Student: The target is an HPr family phosphocarrier protein from Paenibacillus.

Target sequence: MEKQFTIKNPQGIHARPAGAIMKKATEYANAQIMLEFNGRKVSAKSITGVLTLGMKAGDIITVSAEGDQAAEAIDAVGAVLETVLD

Starting nanobody, numbered sequentially along the chain: QVQLVESGGGLAKPGGSLRLSCVATGTLGEPVQIGWYRQAPGKDRELVAEIIYIDNINYADSVKGRFTISRDDAKNAVYLQMSDLKSEDTAVYYCNIQTVSNRGGRPIIYSYWGQGTRVTVSS

The predicted pose of the binder on its target:
Amino acid sequence: MEKQFTIKNPQGIHARPAGAIMKKATEYANAQIMLEFNGRKVSAKSITGVLTLGMKAGDIITVSAEGDQAAEAIDAVGAVLETVLD
Amino acid sequence: QVQLVESGGGLAKPGGSLRLSCVATGTLGEPVQIGWYRQAPGKDRELVAEIIYIDNINYADSVKGRFTISRDDAKNAVYLQMSDLKSEDTAVYYCNIQTVSNRGGRPIIYSYWGQGTRVTVSS
Repeated sequence: MEKQFTIKNPQGIHARPAGAIMKKATEYANAQIMLEFNGRKVSAKSITGVLTLGMKAGDIITVSAEGDQAAEAIDAVGAVLETVLD
Repeated sequence: QVQLVESGGGLAKPGGSLRLSCVATGTLGEPVQIGWYRQAPGKDRELVAEIIYIDNINYADSVKGRFTISRDDAKNAVYLQMSDLKSEDTAVYYCNIQTVSNRGGRPIIYSYWGQGTRVTVSS
């Protein structure tokens, strides 16, 4: 199950928004949540994984999840991706 | 040329305390994970405590309530306060800092390790 979201942060996803993404993803303890961009797929629960995607404003990111509350997890993490933090 | 210098290890009795220090020299990038790991003889290295980004702190279950990780950004230092030491805490303790840097618009994660400081807990 997956959805696409657009990065809204004008500075891209640096450490602070990456931390927010990781923190939201960890609220879903029984879901595996992945971010995919440019053929790379990383766990949303890994701050270093999230940072290595190099997401910038306007980039389209695929969020996928498996497990408990997968649909809710996708929407919650995607909302953080589309939030401007700074 | 970043170097992590660990200190504070040594011999302790059960119930005792030690404070480990780790000081980075040189120019560090932006720290995104700071942690202490340990390796007992014949075992794999395991996470003991970590600070992820500013304030997300995690501890191994075996040390919760006994160990406290902290940082002093002005000194580029990381600390591990160990209290109520037990024989199973005997290990070499390693400091790890991971940083992020942009190189030509690509984020690069750098991982730095200290040399280790030995902690021995015995009666």

Tutor: All structures and binding effects here are model predictions, so experiments might show something different.

Student: If I introduce N56F into the binder, does binding go down?

Tutor: No, it is predicted to go up. The starting design has no reliable placement on the target, but with phenylalanine at this CDR2 position, the ring lies against target M22 and T26. A nonpolar ring probably suits the methionine and the threonine's methyl group better than a polar amide does. N56F is carried forward.

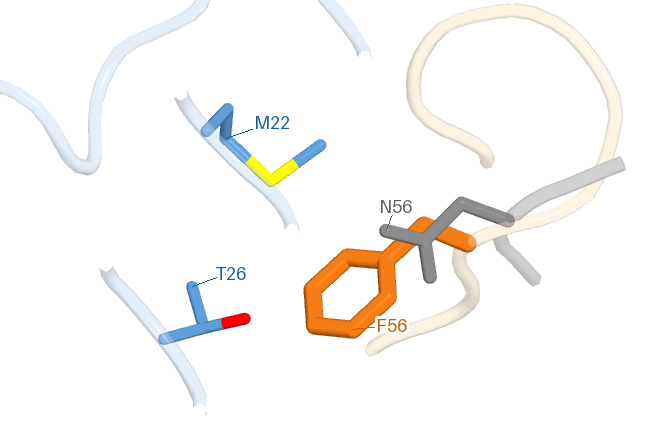
Binder edit N56F beside target M22 and T26, with the old side chain gray, the new one orange and target residues blue. Only one of the repeated predictions is pictured each time, with dashes for its possible hydrogen bonds; the text goes by what most predictions agree on, which may be fewer bonds.

Student: What does P107G do to complex formation?

Tutor: It is predicted to leave it about the same. In CDR3, proline rests against target L51, T52 and G54. Glycine instead makes a backbone-to-backbone hydrogen bond with L51, while binder F56 gains contact with target K23. The gains and losses may cancel, and the edit is not kept.

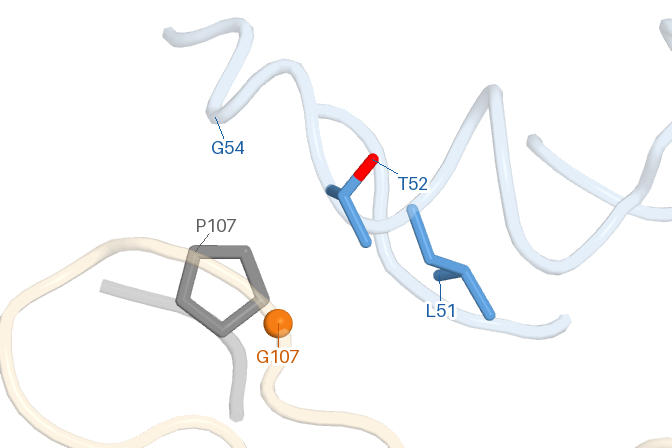
Binder edit P107G with target L51, T52 and G54.

Student: Is V32I deleterious to binding?

Tutor: No, it is predicted to be neutral. This CDR1 residue touches target L51 as either valine or isoleucine, so the extra carbon seems to add little here. The best design so far still carries only N56F.

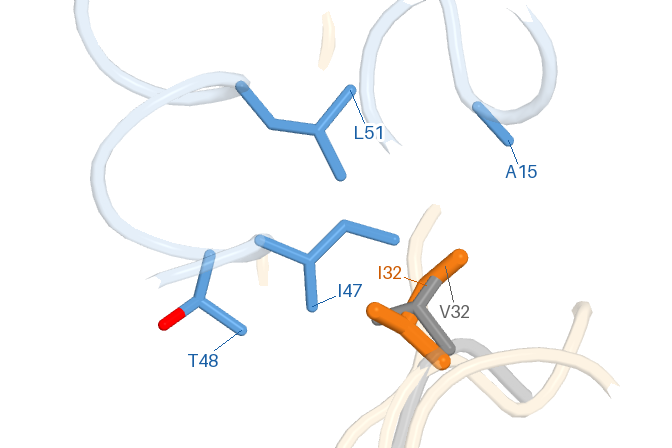
Binder edit V32I with target A15, I47, T48 and L51.

Student: Does binding survive I52W intact?

Tutor: No, it is expected to weaken. Binder I52, in CDR2, nestles against target M22 and I47, and the tryptophan mutant has no dependable pose. The double ring may be too bulky for that space.

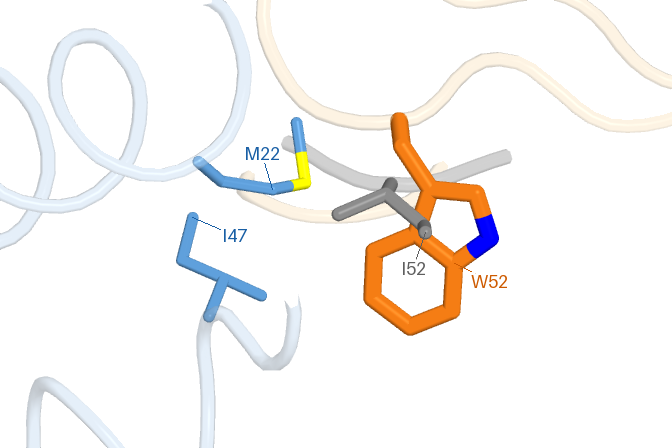
Binder edit I52W with target M22 and I47.

Student: So if I introduce I52Y, does binding go down?

Tutor: Yes, predicted binding drops. Where isoleucine meets target M22 and I47, tyrosine leaves the docking uncertain. Both aromatic replacements lose, suggesting that this nonpolar patch prefers a compact aliphatic side chain. Isoleucine stays.

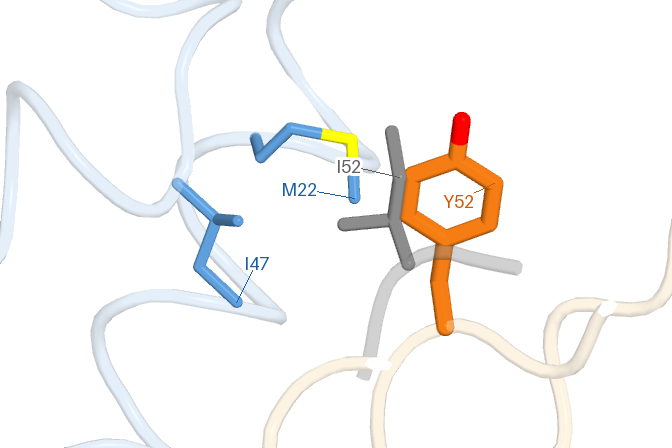
Binder edit I52Y with target M22 and I47.

Student: What is the outcome of I34M, Q98E and S101Y together?

Tutor: Complex formation is predicted to be disfavoured. Beforehand, binder I34 in CDR1 and S101 in CDR3 have no consistent target contact, and Q98 in CDR3 only grazes target T48. The mutant cannot be placed reliably. Those sparse contacts don't explain the loss, and no single edit can be blamed.

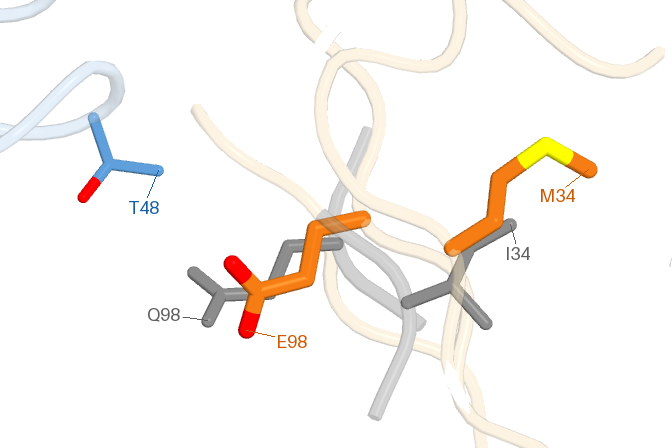
Binder edits Q98E and I34M with target T48.

Student: Is V100I harmful to binding?

Tutor: Yes, it is predicted to be deleterious. Binder V100, in CDR3, sits against target L51, and with isoleucine no clear binding arrangement emerges. The fit may be too snug for even one more carbon, so valine remains.

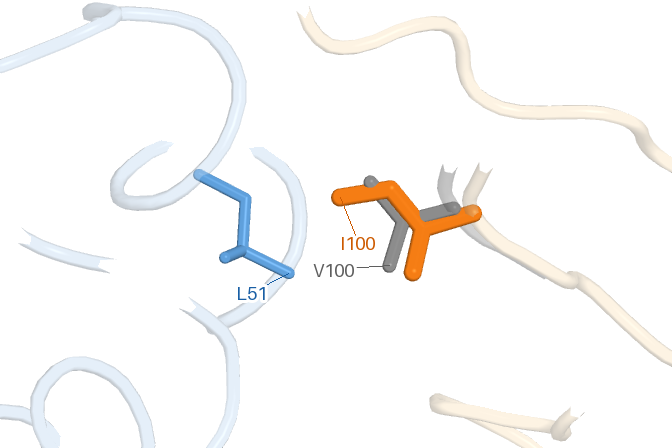
Binder edit V100I with target L51.

Student: Does binding survive the combination of V32N, Y53A and F56V?

Tutor: No, it is predicted to weaken greatly. In the best design so far, binder V32 touches target L51, binder Y53 in CDR2 covers target A15, R16 and I47, and binder F56 meets target M22 and T26. The mutant has no trustworthy pose. Making one side chain polar and shrinking two rings plausibly strips away much of the nonpolar contact, though each edit's share is unknown.

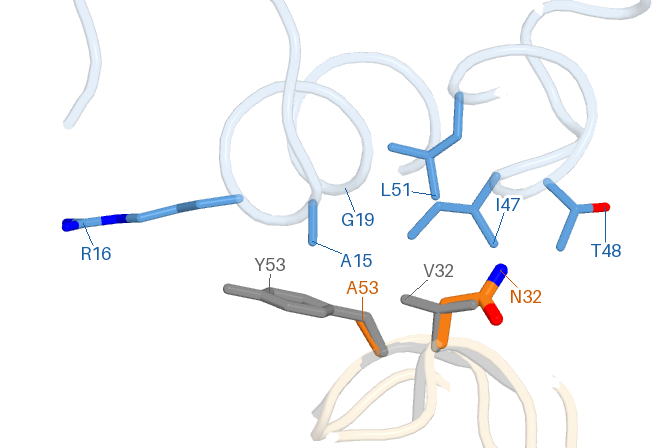
Binder edits V32N and Y53A, with the mutant laid onto the earlier design's pose, beside target A15, R16, G19, I47, T48 and L51.

Student: If I make I109W, does binding fall?

Tutor: Yes, it falls in the model. Binder I109, in CDR3, just brushes target L51 and T52. A larger side chain might seem a way to build on that light contact, but tryptophan leaves the placement unresolved, perhaps because its rigid rings don't fit.

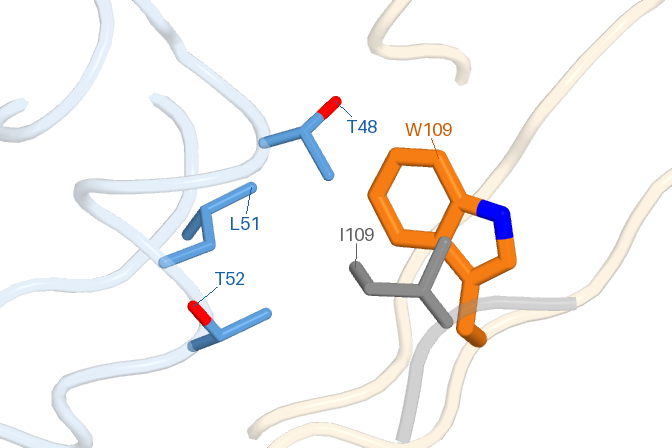
Binder edit I109W with target T48, L51 and T52.

Student: Predict the effect of Y53F on complex formation.

Tutor: Complex formation is predicted to be disfavoured. Tyrosine lies across target A15, R16 and I47, and removing only its hydroxyl makes the pose uncertain. That polar tip may suit the surroundings of the arginine, but no hydrogen bond from it is evident, so the contacts don't settle the reason.

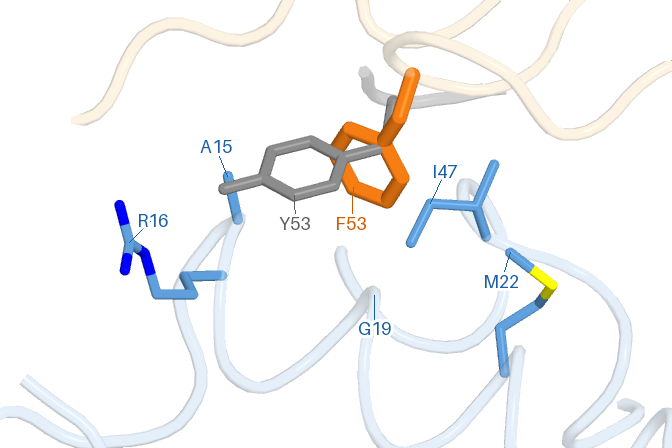
Binder edit Y53F with target A15, R16, G19, M22 and I47.

Student: Are D55E, G104D and G105W deleterious together?

Tutor: Yes, modelled binding is weaker. Binder D55, in CDR2, forms a salt bridge with target K23. In CDR3, G104 has no lasting target contact and G105 skims target K56. The mutant lacks a convincing pose. Glutamate keeps the charge but may misalign the bridge, and replacing glycines may restrict the loop; this mutant cannot separate those explanations.

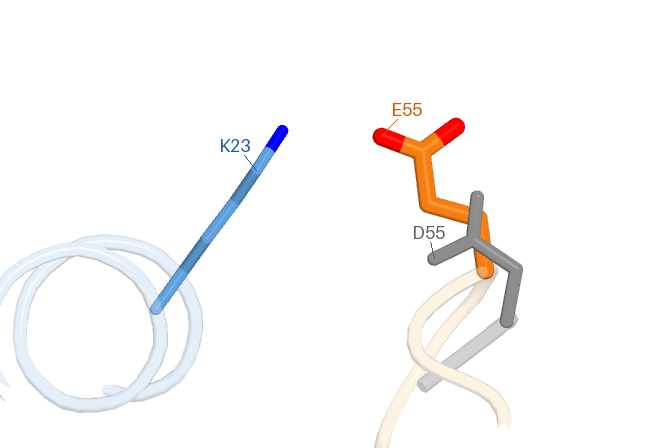
Binder edit D55E with target K23.

Student: Does binding come through Y53D intact?

Tutor: No, it is predicted to weaken. Tyrosine contacts target R16, so an acid might look attractive there, but the mutant has no settled placement. Aspartate probably cannot replace the ring's broad contact, which also takes in target A15 and I47.

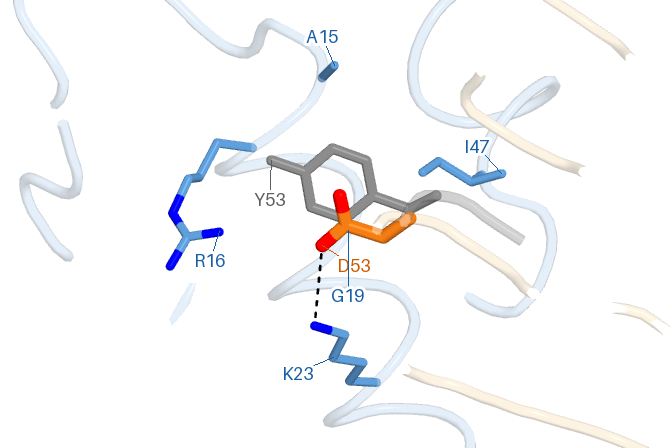
Binder edit Y53D with target A15, R16, G19, K23 and I47.

Student: If I introduce Y53Q, G104Y and G105R, does binding go down?

Tutor: Yes, it is expected to drop. The binder loses the ring that covers target A15, R16 and I47, along with two CDR3 glycines that make little or no contact, and its pose becomes unreliable. Lost packing, altered loop shape or both could be responsible.

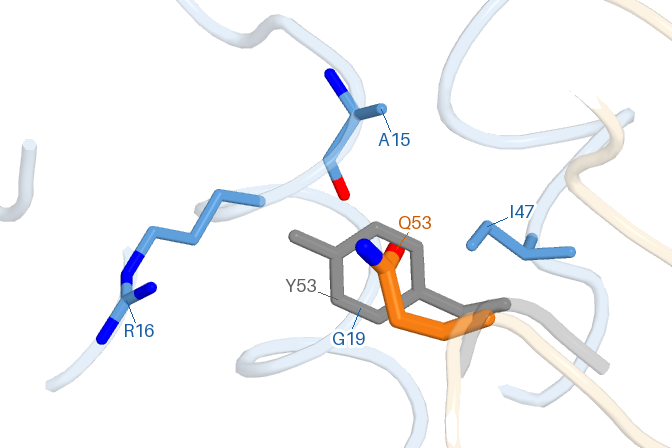
Binder edit Y53Q with target A15, R16, G19 and I47.

Student: How does I109L affect complex formation?

Tutor: It is predicted to make it less favourable. Isoleucine touches target L51 and T52 only lightly, yet with its isomer leucine the docking is unclear. Since tryptophan also loses, isoleucine's branching next to the backbone may help shape CDR3, although the contacts alone don't show that.

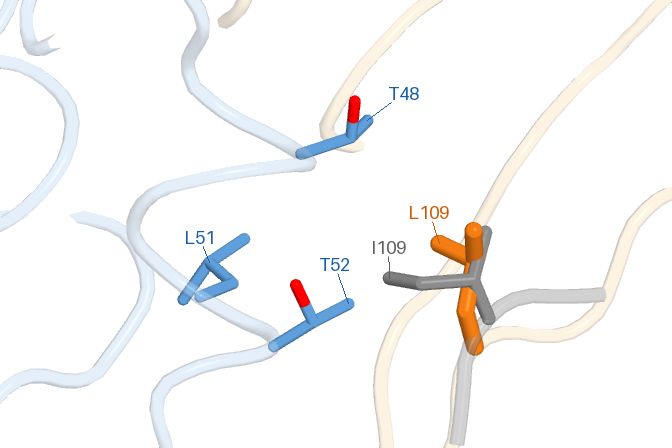
Binder edit I109L with target T48, L51 and T52.

Student: Is Y53N deleterious?

Tutor: Yes, predicted binding is weaker. Tyrosine's contacts with target A15, R16 and I47 give way to an uncertain pose. Asparagine, aspartate and phenylalanine each lose as single edits, which suggests that both the ring and its hydroxyl matter. The best design so far remains the N56F mutant.

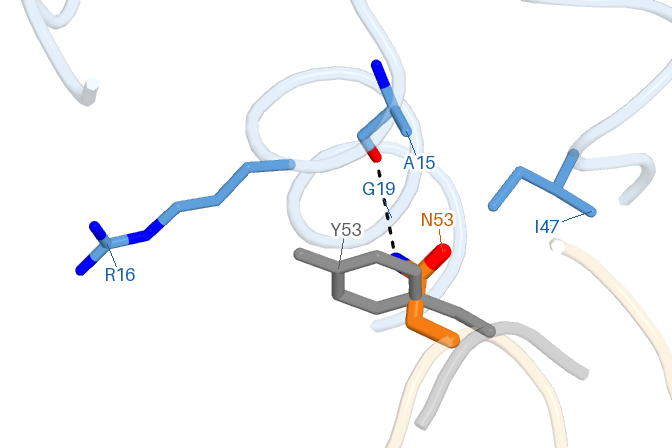
Binder edit Y53N with target A15, R16, G19 and I47.

Student: Does binding survive V32I, Q98K and P107G together?

Tutor: Yes, and it is predicted to improve. Binder I32 now reaches target A15 and I47 as well as L51. Binder K98, like the glutamine before it, only grazes target T48. Binder G107 trades proline's packing for the backbone hydrogen bond with target L51, and its neighbour R106 takes up contact with target T52 and G54.

V32I and P107G are each neutral alone, and Q98K is not tried alone, so the gain could come from the lysine or from the edits working together. All three are carried forward.

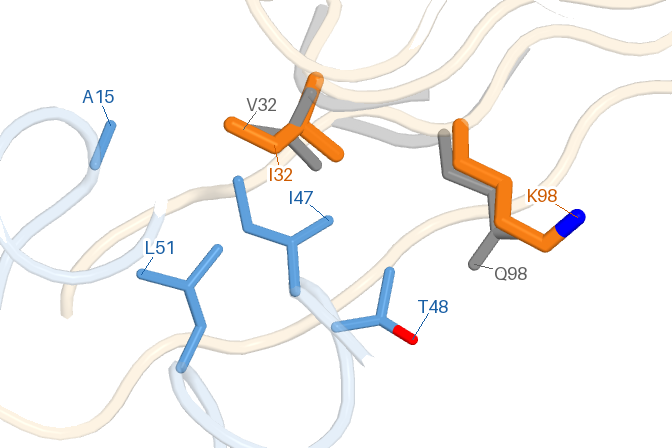
Binder edits V32I and Q98K with target A15, I47, T48 and L51.

Student: If I now add N102Y, does binding go down?

Tutor: No, predicted binding rises sharply. Asparagine at this CDR3 position has no stable contact with the target. Tyrosine lies against target H14 and L51 and hydrogen bonds to the backbone of target A15. It probably suits this spot because it offers both a broad packing surface and a polar group. N102Y joins the best design so far.

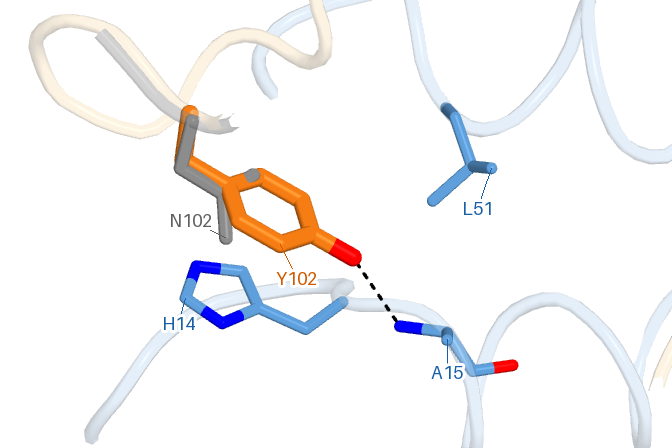
Binder edit N102Y with target H14, A15 and L51.

Student: What do you predict for complex formation with G107D?

Tutor: It is predicted to be disfavoured. Aspartate hydrogen bonds to target H14 and leans on target L51, in place of glycine's backbone bond to L51. Binder G105 gains a backbone hydrogen bond to target K56, and binder R106 is no longer near the like charge of target R40. However, binder Y102 loses both its bond to target A15 and its contact with L51. The losses apparently outweigh the gains, so glycine stays.

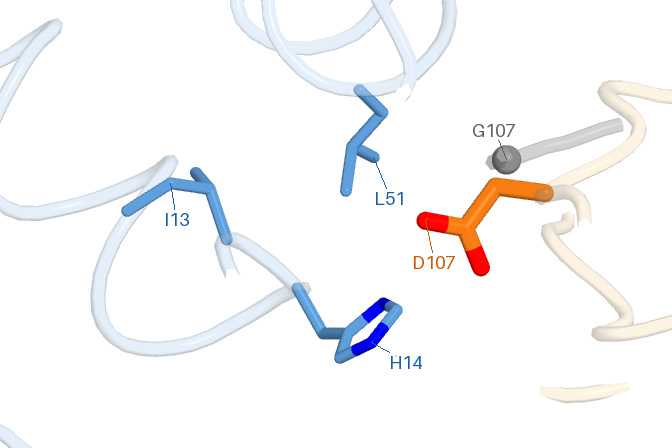
Binder edit G107D with target I13, H14 and L51.

Student: Is I52V deleterious to binding?

Tutor: No, it is neutral in the model. Valine keeps isoleucine's contacts with target M22 and I47, and binder Y53 picks up target G19. That fits the idea that this patch accepts compact aliphatic side chains more readily than aromatic ones. With no clear gain, isoleucine is retained.

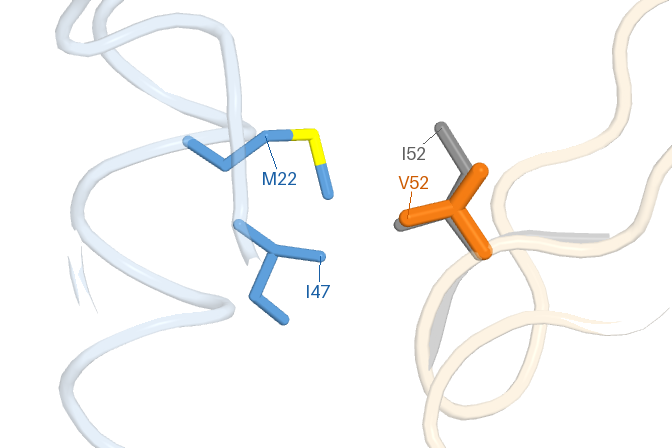
Binder edit I52V with target M22 and I47.

Student: Which design is best overall?

Tutor: The one carrying V32I, N56F, Q98K, N102Y and G at position 107 from P107G. It is predicted to bind far better than the start, and its interface is modelled with confidence.

Final sequence: QVQLVESGGGLAKPGGSLRLSCVATGTLGEPIQIGWYRQAPGKDRELVAEIIYIDFINYADSVKGRFTISRDDAKNAVYLQMSDLKSEDTAVYYCNIKTVSYRGGRGIIYSYWGQGTRVTVSS

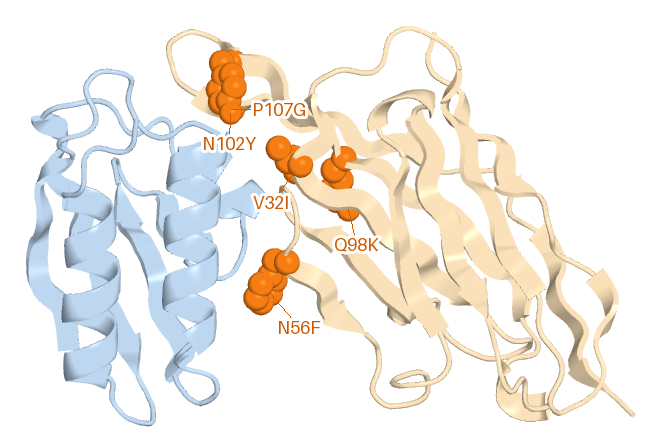
The whole final complex, with the target pale blue, the binder pale orange and side chains that differ from the start as orange spheres.

Student: So what does this target want from a binder?

Tutor: The predictions favour closely fitted aliphatic side chains over its nonpolar helical surface. Binder I32 meets target A15, I47 and L51, binder V100 meets L51, and binder I109 meets target T48, L51 and T52. Either isoleucine or valine at binder position 52 covers target M22 and I47.

They also favour aromatic side chains at particular sites: binder F56 on target M22, K23 and T26, binder Y53 on target A15, R16 and I47, and binder Y102 on target H14 and L51, with its hydrogen bond to the A15 backbone. Polar links complete the interface, with binder D55 pairing with target K23, and binder R106 and G107 bonding to the backbones of target T52 and L51 respectively.

In the binder, the predictions argue against large aromatics at 52, replacing Y53 or I109, enlarging V100 to isoleucine, and aspartate at 107. Even a conservative swap can cost predicted binding here, and a new hydrogen bond may not pay if it comes at the expense of Y102's contacts.